The target is a plasmid stabilization system protein from Idiomarinaceae.

Target sequence: MNTARTLVNYTHVSQVTLTILIRYMNQFIGEVEASAIARELVLATESKLANNPKQFPVCPELEMLGITDYRQVTYKKYKVLFRLDESKQEAHVMALMRQKQSAQQLLIDYVIKAPT

Starting nanobody, numbered sequentially along the chain: EVQLVESGGGTVQPGGSLRLSCEVSGTWDLIDIIGWDRQAPGKQRELVATIASSGRINYADSVKGRFAISRDKDKNTVYLEMNNLKPEDTAVYYCDVIGLLRTPDSPRHSWGQGTQVTVSS

A model of the two together, with the target as the first chain:
């Protein structure tokens, strides 16, 4: 019985990064397949984070830079950065991207440099 | 946040046709499902037609063959073409969106204010 599930919320930046990912994929595989993959990624992220999101490690790239509050969950060719708010039992998705994309560069482009 | 503006409702005779429009503001890329519901007086709201981001289209059995849903990405608009209208189709029709993501400020499910369709017998 799952009486203490983690609620998953998406920040504005994560919405931007998912939009960019969808549009990138659309160029190569078309809108239908790109949308299906995005939906699949979102569902998988929520399923993985629901019960024990602490099992997923701090993003290795960001940890090397001293940034330890961004955790990473992977699914197929994708990775998802999230932060935990344990007091509210929430996971805040910060970005969704392909696994080979640099988390540091994406956060610089869309978290630090982007208007809120 | 997605904003929805319906138009195209009106009064027609049985057998007539109407085209409903729903203009959508916001990003289409983050819409999971968009479509039309309807609610007749004293009845529960029922699903009429949907188009998913995958392109999959579904219709309620009561409207299959008579109604057609479509989208125009250039105009950010979803249409419901209603043909061979029957008195039973009389209802307020709502444009209905299910977003892909849960956000702190918005529910995933949003409706417009509706447009009245009346089929007089």
């Amino acid at each position: 019985m799952n009486t203490a599930r983690t609620l998953v919320n998406y920040t504005h930046v994560s919405q931007v990064t998912l939009t960019i990912l969808i549009r990138y994929m659309n160029q190569f595989i078309g809108e239908v397949e790109a949308s299906a993959i995005a939906r699949e990624l979102v569902l998988a992220t929520e399923s993985k984070l629901a019960n024990n999101p602490k099992q997923f490690p701090v993003c290795p790239e960001l940890e090397m830079l001293g940034i330890t509050d961004y955790r990473q969950v992977t699914y197929k060719k994708y990775k998802v950065l999230f932060r935990l708010d344990e007091s509210k039992q929430e996971a805040h998705v910060m970005a969704l991207m392909r696994q080979k994309q640099s988390a540091q560069q994406l956060l610089i482009d869309y978290v630090i440099k982007a208007p809120t | 946040e997605v904003q929805l503006v319906e138009s195209g409702g009106g009064t027609v005779q049985p057998g007539g046709s109407l085209r409903l429009s729903c203009e959508v503001s916001g990003t289409w890329d983050l819409i999971d499902i968009i479509g039309w519901d309807r609610q007749a007086p004293g009845k529960q709201r029922e699903l009429v037609a949907t188009i998913a981001s995958s392109g999959r289209i579904n219709y309620a059995d009561s409207v299959k063959g008579r109604f057609a849903i479509s989208r125009d990405k250039d105009k950010n608009t979803v249409y419901l073409e209603m043909n061979n209208l029957k008195p039973e189709d009389t209802a307020v029709y709502y444009c209905d969106v299910i977003g892909l993501l849960r956000t702190p400020d918005s529910p995933r499910h949003s409706w417009g204010q509706g447009t009245q369709v009346t089929v007089s017998s």

All structures and changes in binding described here are computed predictions, not measurements.

The first mutant combines Ser54Thr in the binder's CDR2 with Arg102Val in CDR3. Ser54 only grazes target Val32, whereas Arg102 packs against target Leu7, hydrogen-bonds to Asn9 and pairs its backbone with that of Tyr10. This mutant is a much poorer predicted binder than the starting design, and it has no reliable pose. Losing arginine's hold on the target strand is a plausible cause, but this pair cannot separate the two mutations.

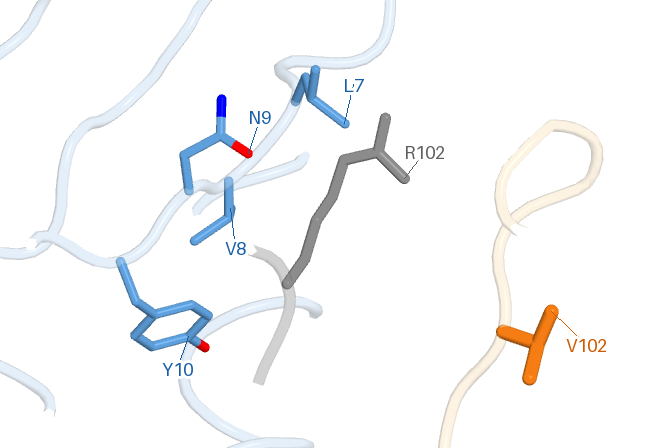
Arg102Val laid onto the earlier pose beside target Leu7, Asn9 and Tyr10, with the old side chain gray, the new one orange and target residues blue. Here and below, any dashes link polar atoms that lie close in one sampled model; some don't hold up in repeat predictions, and the text doesn't count them.

Asp32Gln changes a CDR1 residue that forms a salt bridge with target Arg39. The result is a far poorer predicted binder, with no dependable placement on the target. Glutamine can hydrogen-bond but has no charge, so the ion pair with Arg39 probably matters, although the extra length could also hurt.

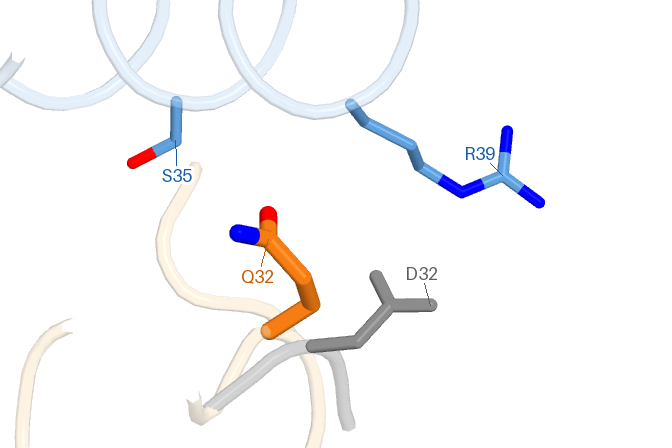
Asp32Gln laid onto the earlier pose near target Ser35 and Arg39.

Next, Thr27Ser, Asp29Gly and Leu30Ile in CDR1 come together with Arg102Lys. Thr27 brushes target Thr19 and Arg23, Asp29 packs against Thr19 and Ile22 and forms a salt bridge with Arg23, Leu30 rests on Gln15 and Leu18, and Arg102 holds the target strand. The combination is a poorer predicted binder. It sits in a different pose, where Ser27 and Gly29 make no lasting contact, Ile30 lies against Arg23 and Lys102 just reaches Tyr10. So much changes at once that no single mutation can be blamed.

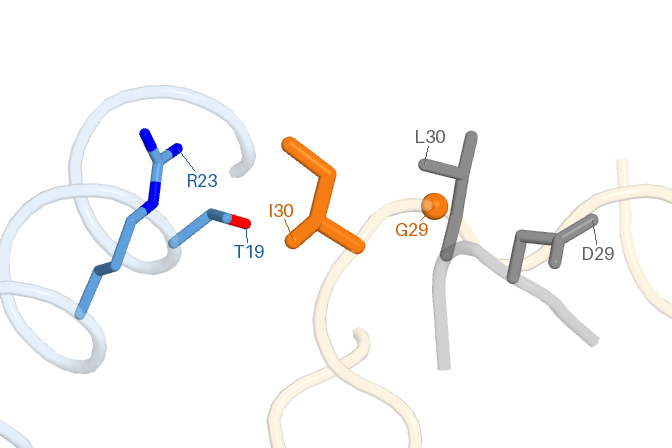
Leu30Ile and Asp29Gly near target Thr19 and Arg23, with the old binder laid onto the new pose.

Arg102Val now appears alone, replacing the residue that meets target Leu7, Asn9 and Tyr10. It too is a much poorer predicted binder, and no convincing pose emerges. This mutation is therefore enough to produce a loss like that of the first mutant. Valine keeps the backbone groups that could pair with Tyr10, which suggests that arginine's long, polar side chain helps hold the loop against the strand.

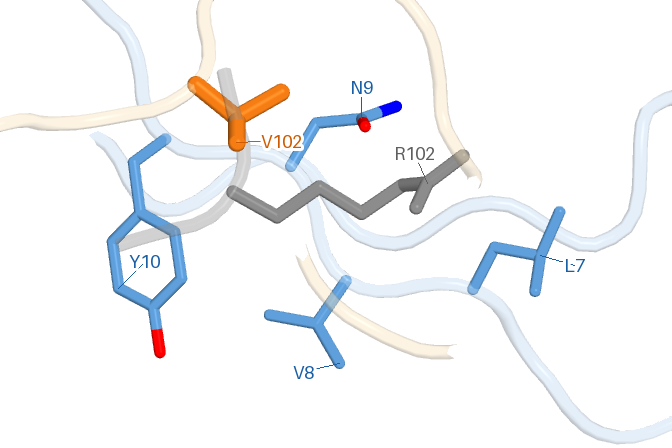
Arg102Val beside target Leu7, Val8, Asn9 and Tyr10.

Leu100Phe enlarges a CDR3 side chain that packs against Ala38, Arg39 and Val42 on a target helix. The phenylalanine mutant is a far poorer predicted binder, and its position on the target is uncertain. Both residues are hydrophobic, so the likely trouble is shape: a rigid, flat ring may not fit where leucine does.

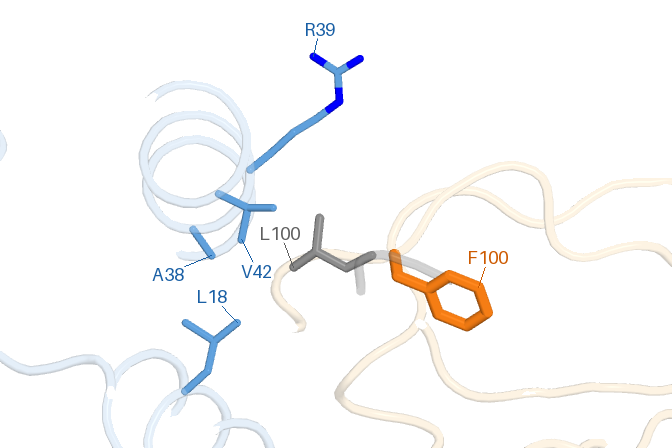
Leu100Phe laid onto the earlier pose among target Leu18, Ala38, Arg39 and Val42.

Another mutant pairs Ser53Thr with Leu100Ile. Ser53, in CDR2, lightly touches target Val32 and Ser35, while Leu100 lies on the helical patch just described. Together they give a much poorer predicted binder that lacks a trustworthy pose. Isoleucine is the same size as leucine but branches closer to the backbone, which would fit a strict shape requirement here. Ser53Thr may also contribute.

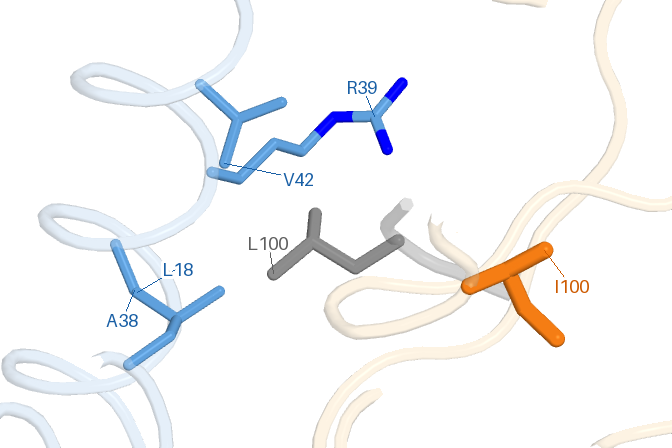
Leu100Ile among target Leu18, Ala38, Arg39 and Val42.

Asp32Glu is then combined with Ala52Ser and Asn58Ser in CDR2 and Asp105Arg in CDR3. Of the original residues, only Asp32 has a steady target contact, its salt bridge with Arg39. This mutant is a poorer predicted binder, again without a reliable pose. Glutamate retains the charge, so aspartate's shorter reach may matter too, but any of the accompanying mutations could be responsible.

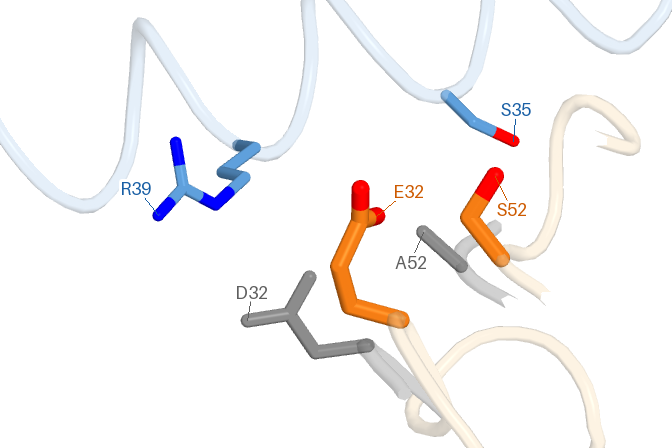
Asp32Glu and Ala52Ser laid onto the earlier pose, with target Ser35 and Arg39.

Asp29Glu lengthens the CDR1 acid that packs against target Thr19 and Ile22 and pairs with Arg23. The mutant is a better predicted binder and becomes the best design so far. Glu29 keeps those interactions and also packs against Arg23. Its extra methylene group probably lets it lie along the arginine while still presenting a negative charge.

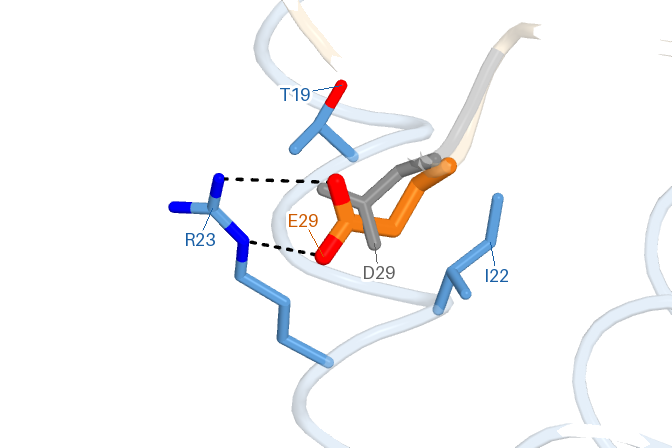
Asp29Glu beside target Thr19, Ile22 and Arg23.

With Glu29 in place, Thr27Val swaps a hydroxyl for a methyl group on a residue that now packs against target Thr19. As a predicted binder, the mutant is about equal to the best design so far, and Thr27 stays. Valine makes the same contact with a similar shape, suggesting that the hydroxyl contributes little.

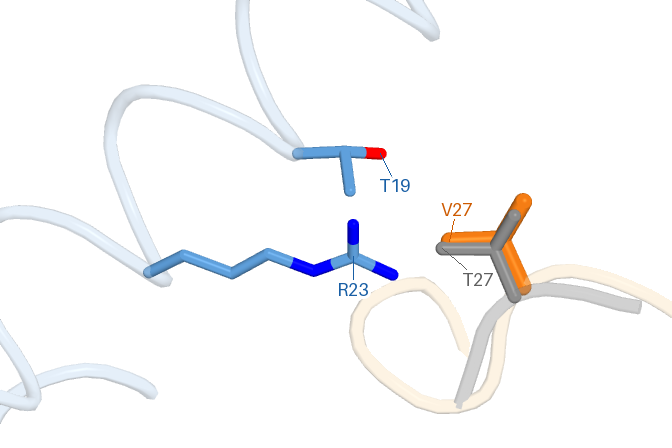
Thr27Val near target Thr19 and Arg23.

Thr103Tyr puts a large aromatic residue in CDR3 where threonine rests against target Gln15. What results is a far poorer predicted binder with no well-defined pose. There may be too little room for the ring, which could displace the neighboring binder residues Leu101 and Arg102 from the target.

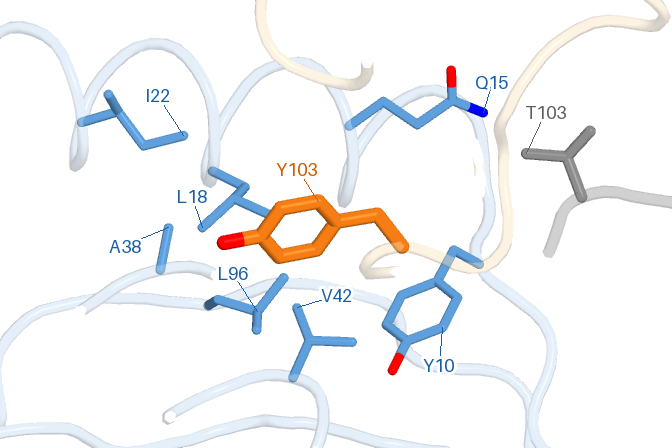
Thr103Tyr laid onto the earlier pose, with target residues including Tyr10, Gln15, Leu18 and Val42.

Glu29Trp replaces the acid that lies on target Thr19, Ile22 and Arg23 and forms a salt bridge with that arginine. The tryptophan mutant is a poorer predicted binder than the best design so far. Trp29 packs against the same residues but cannot form the salt bridge. Elsewhere, binder Leu30 loses its contact with Gln15, and framework Lys73 loses its salt bridge with target Glu31. Bulk apparently does not make up for charge, and it may shift the binder.

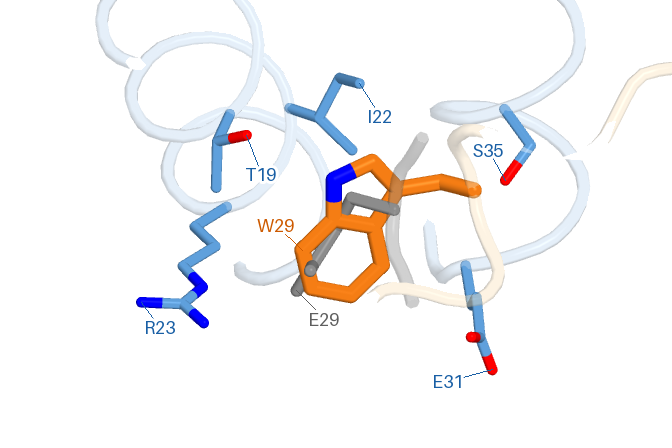
Glu29Trp near target Thr19, Ile22 and Arg23, with Glu31 and Ser35 also drawn.

Glu29Gln keeps the size of the same Arg23 partner while exchanging its carboxylate for an amide. This mutant is also a poorer predicted binder. Gln29 leaves the patch around Arg23 and merely grazes target Gln15. Binder Leu30 no longer packs against Gln15, and framework Arg71 loses its salt bridge with target Glu31. Since glutamine and glutamate are so alike in shape, the negative charge is probably what secures this part of CDR1.

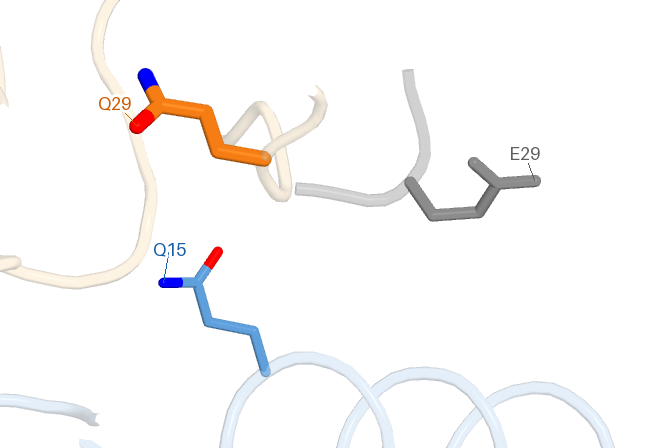
Glu29Gln near target Gln15, with the old binder laid onto the new pose.

The next mutant carries Ile33Arg in CDR1 along with Gly99Ser, Pro104Ala and Asp105Ser in CDR3. Pro104 skims target Asn9 and Tyr10, and the others have no consistent contact with the target. This set makes a better predicted binder, and all four mutations join Glu29 in the best design so far. Ala104 skims the same residues and the rest still make no steady contact, so the contacts do not explain the gain. A change in loop shape or overall charge is possible, but no individual mutation can be credited.

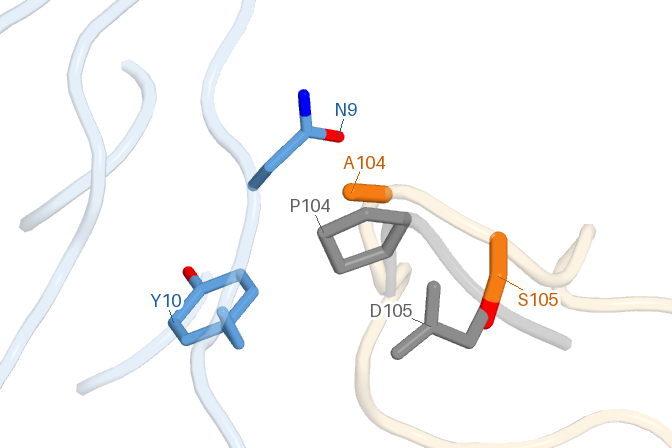
Pro104Ala and Asp105Ser, with target Asn9 and Tyr10.

On that background, Thr27Tyr is paired with Ile57Leu. Thr27 packs against target Thr19, while Ile57 in CDR2 has no lasting target contact. The pair yields a better predicted binder, and both mutations are carried forward. Tyr27 keeps Thr19 and extends to Val16, about a turn away along the target helix, whereas Leu57 adds no steady contact. The ring's greater reach is a plausible explanation, given that the smaller valine changed little, though Ile57Leu may share in the effect.

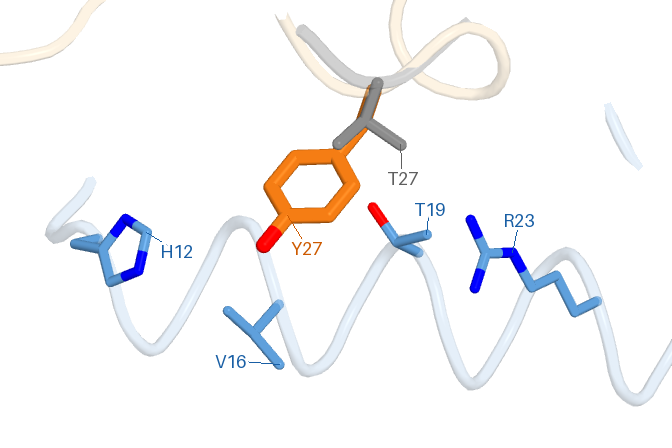
Thr27Tyr beside target His12, Val16, Thr19 and Arg23.

Leu30Ala shortens the CDR1 side chain that sits against target Gln15 and Leu18. Compared with the best design so far, this is a much poorer predicted binder. Ala30 loses that packing and makes only glancing contact with Thr19 and Ile22. A methyl group is probably too small to cover the hydrophobic surface that leucine buries.

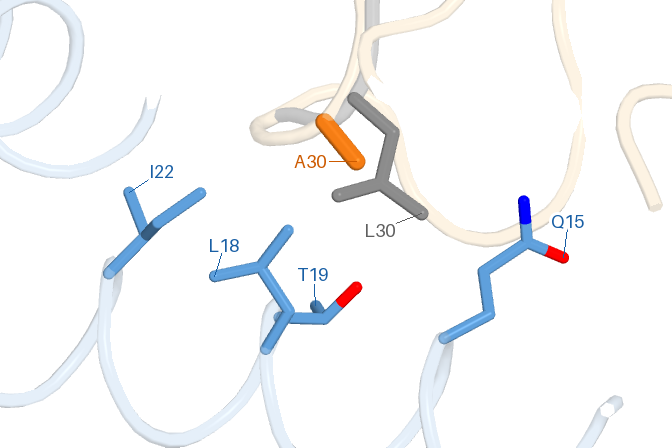
Leu30Ala near target Gln15, Leu18, Thr19 and Ile22.

Leu101Met alters a CDR3 residue nestled among target Tyr10, Gln15, Leu18 and Val42. The mutant is neither a clearly better nor a clearly poorer predicted binder, so Leu101 is retained. Methionine keeps Tyr10, Gln15 and Leu18 and trades Val42 for Ser14. A flexible hydrophobic chain of similar volume seems able to fill this site about as well.

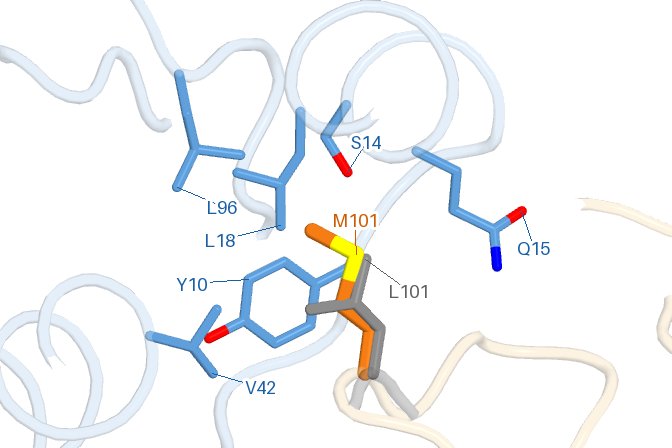
Leu101Met among target Tyr10, Ser14, Gln15, Leu18 and Val42.

A further mutant brings together Tyr27Ile, Trp28Glu and Leu30Tyr in CDR1 with Ala104Tyr in CDR3. Tyr27 packs against target Val16 and Thr19, and Leu30 against Gln15 and Leu18, while Trp28 brushes Glu31 and Ala104 brushes Tyr10. It is a far poorer predicted binder, and no reliable pose is found. Lost reach at position 27, crowding at 30 or 104, and a new acid near target Glu31 are all possible causes that this combination cannot distinguish.

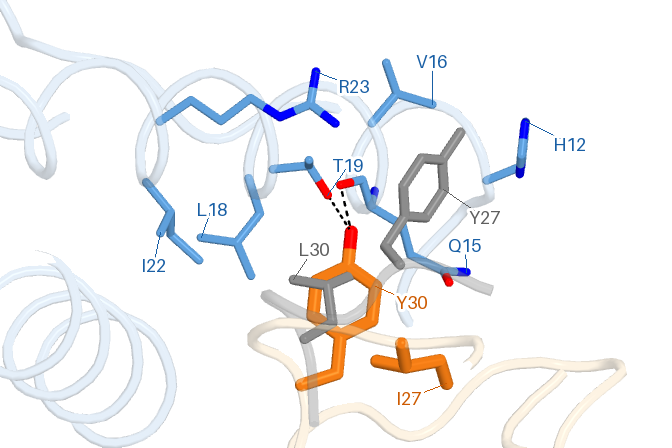
Leu30Tyr and Tyr27Ile, with target residues including Gln15, Val16, Leu18 and Thr19.

The best design overall carries Thr27Tyr, Asp29Glu, Ile33Arg, Ile57Leu, Gly99Ser, Pro104Ala and Asp105Ser. It is a much better predicted binder than the starting nanobody, although confidence in its modelled interface is only moderate.

Final sequence: EVQLVESGGGTVQPGGSLRLSCEVSGYWELIDRIGWDRQAPGKQRELVATIASSGRLNYADSVKGRFAISRDKDKNTVYLEMNNLKPEDTAVYYCDVISLLRTASSPRHSWGQGTQVTVSS

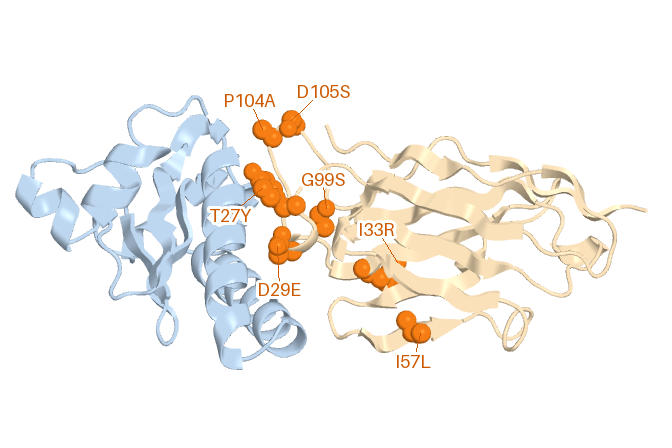
The whole final complex, with the target pale blue, the binder pale orange and the side chains that differ from the start as orange spheres.

On this target, the predictions favor hydrophobic side chains of the right shape alongside matched charges. In the binder's CDR1, they favor glutamate at position 29 for target Arg23, aspartate at 32 for Arg39, and leucine at 30 against Gln15 and Leu18. Tyrosine at 27 usefully reaches Val16, with the caveat that it is only tested alongside Ile57Leu. In CDR3, they favor leucine at 100 against target Ala38 and Arg39, leucine or methionine at 101 against Tyr10, Gln15 and Leu18, and arginine at 102, which in the final design packs against Leu7 and pairs its backbone with Tyr10. The binder's framework residues Arg71 and Lys73 supply positive partners for target Glu31, though neither is tested by mutation.

The predictions argue against removing the negative charge at binder position 29 or 32, shrinking Leu30, replacing Arg102 with valine, or putting an aromatic ring at 100 or 103. Positions with little direct contact are still worth exploring, since the changes at 33, 99, 104 and 105 improve predicted binding as a group.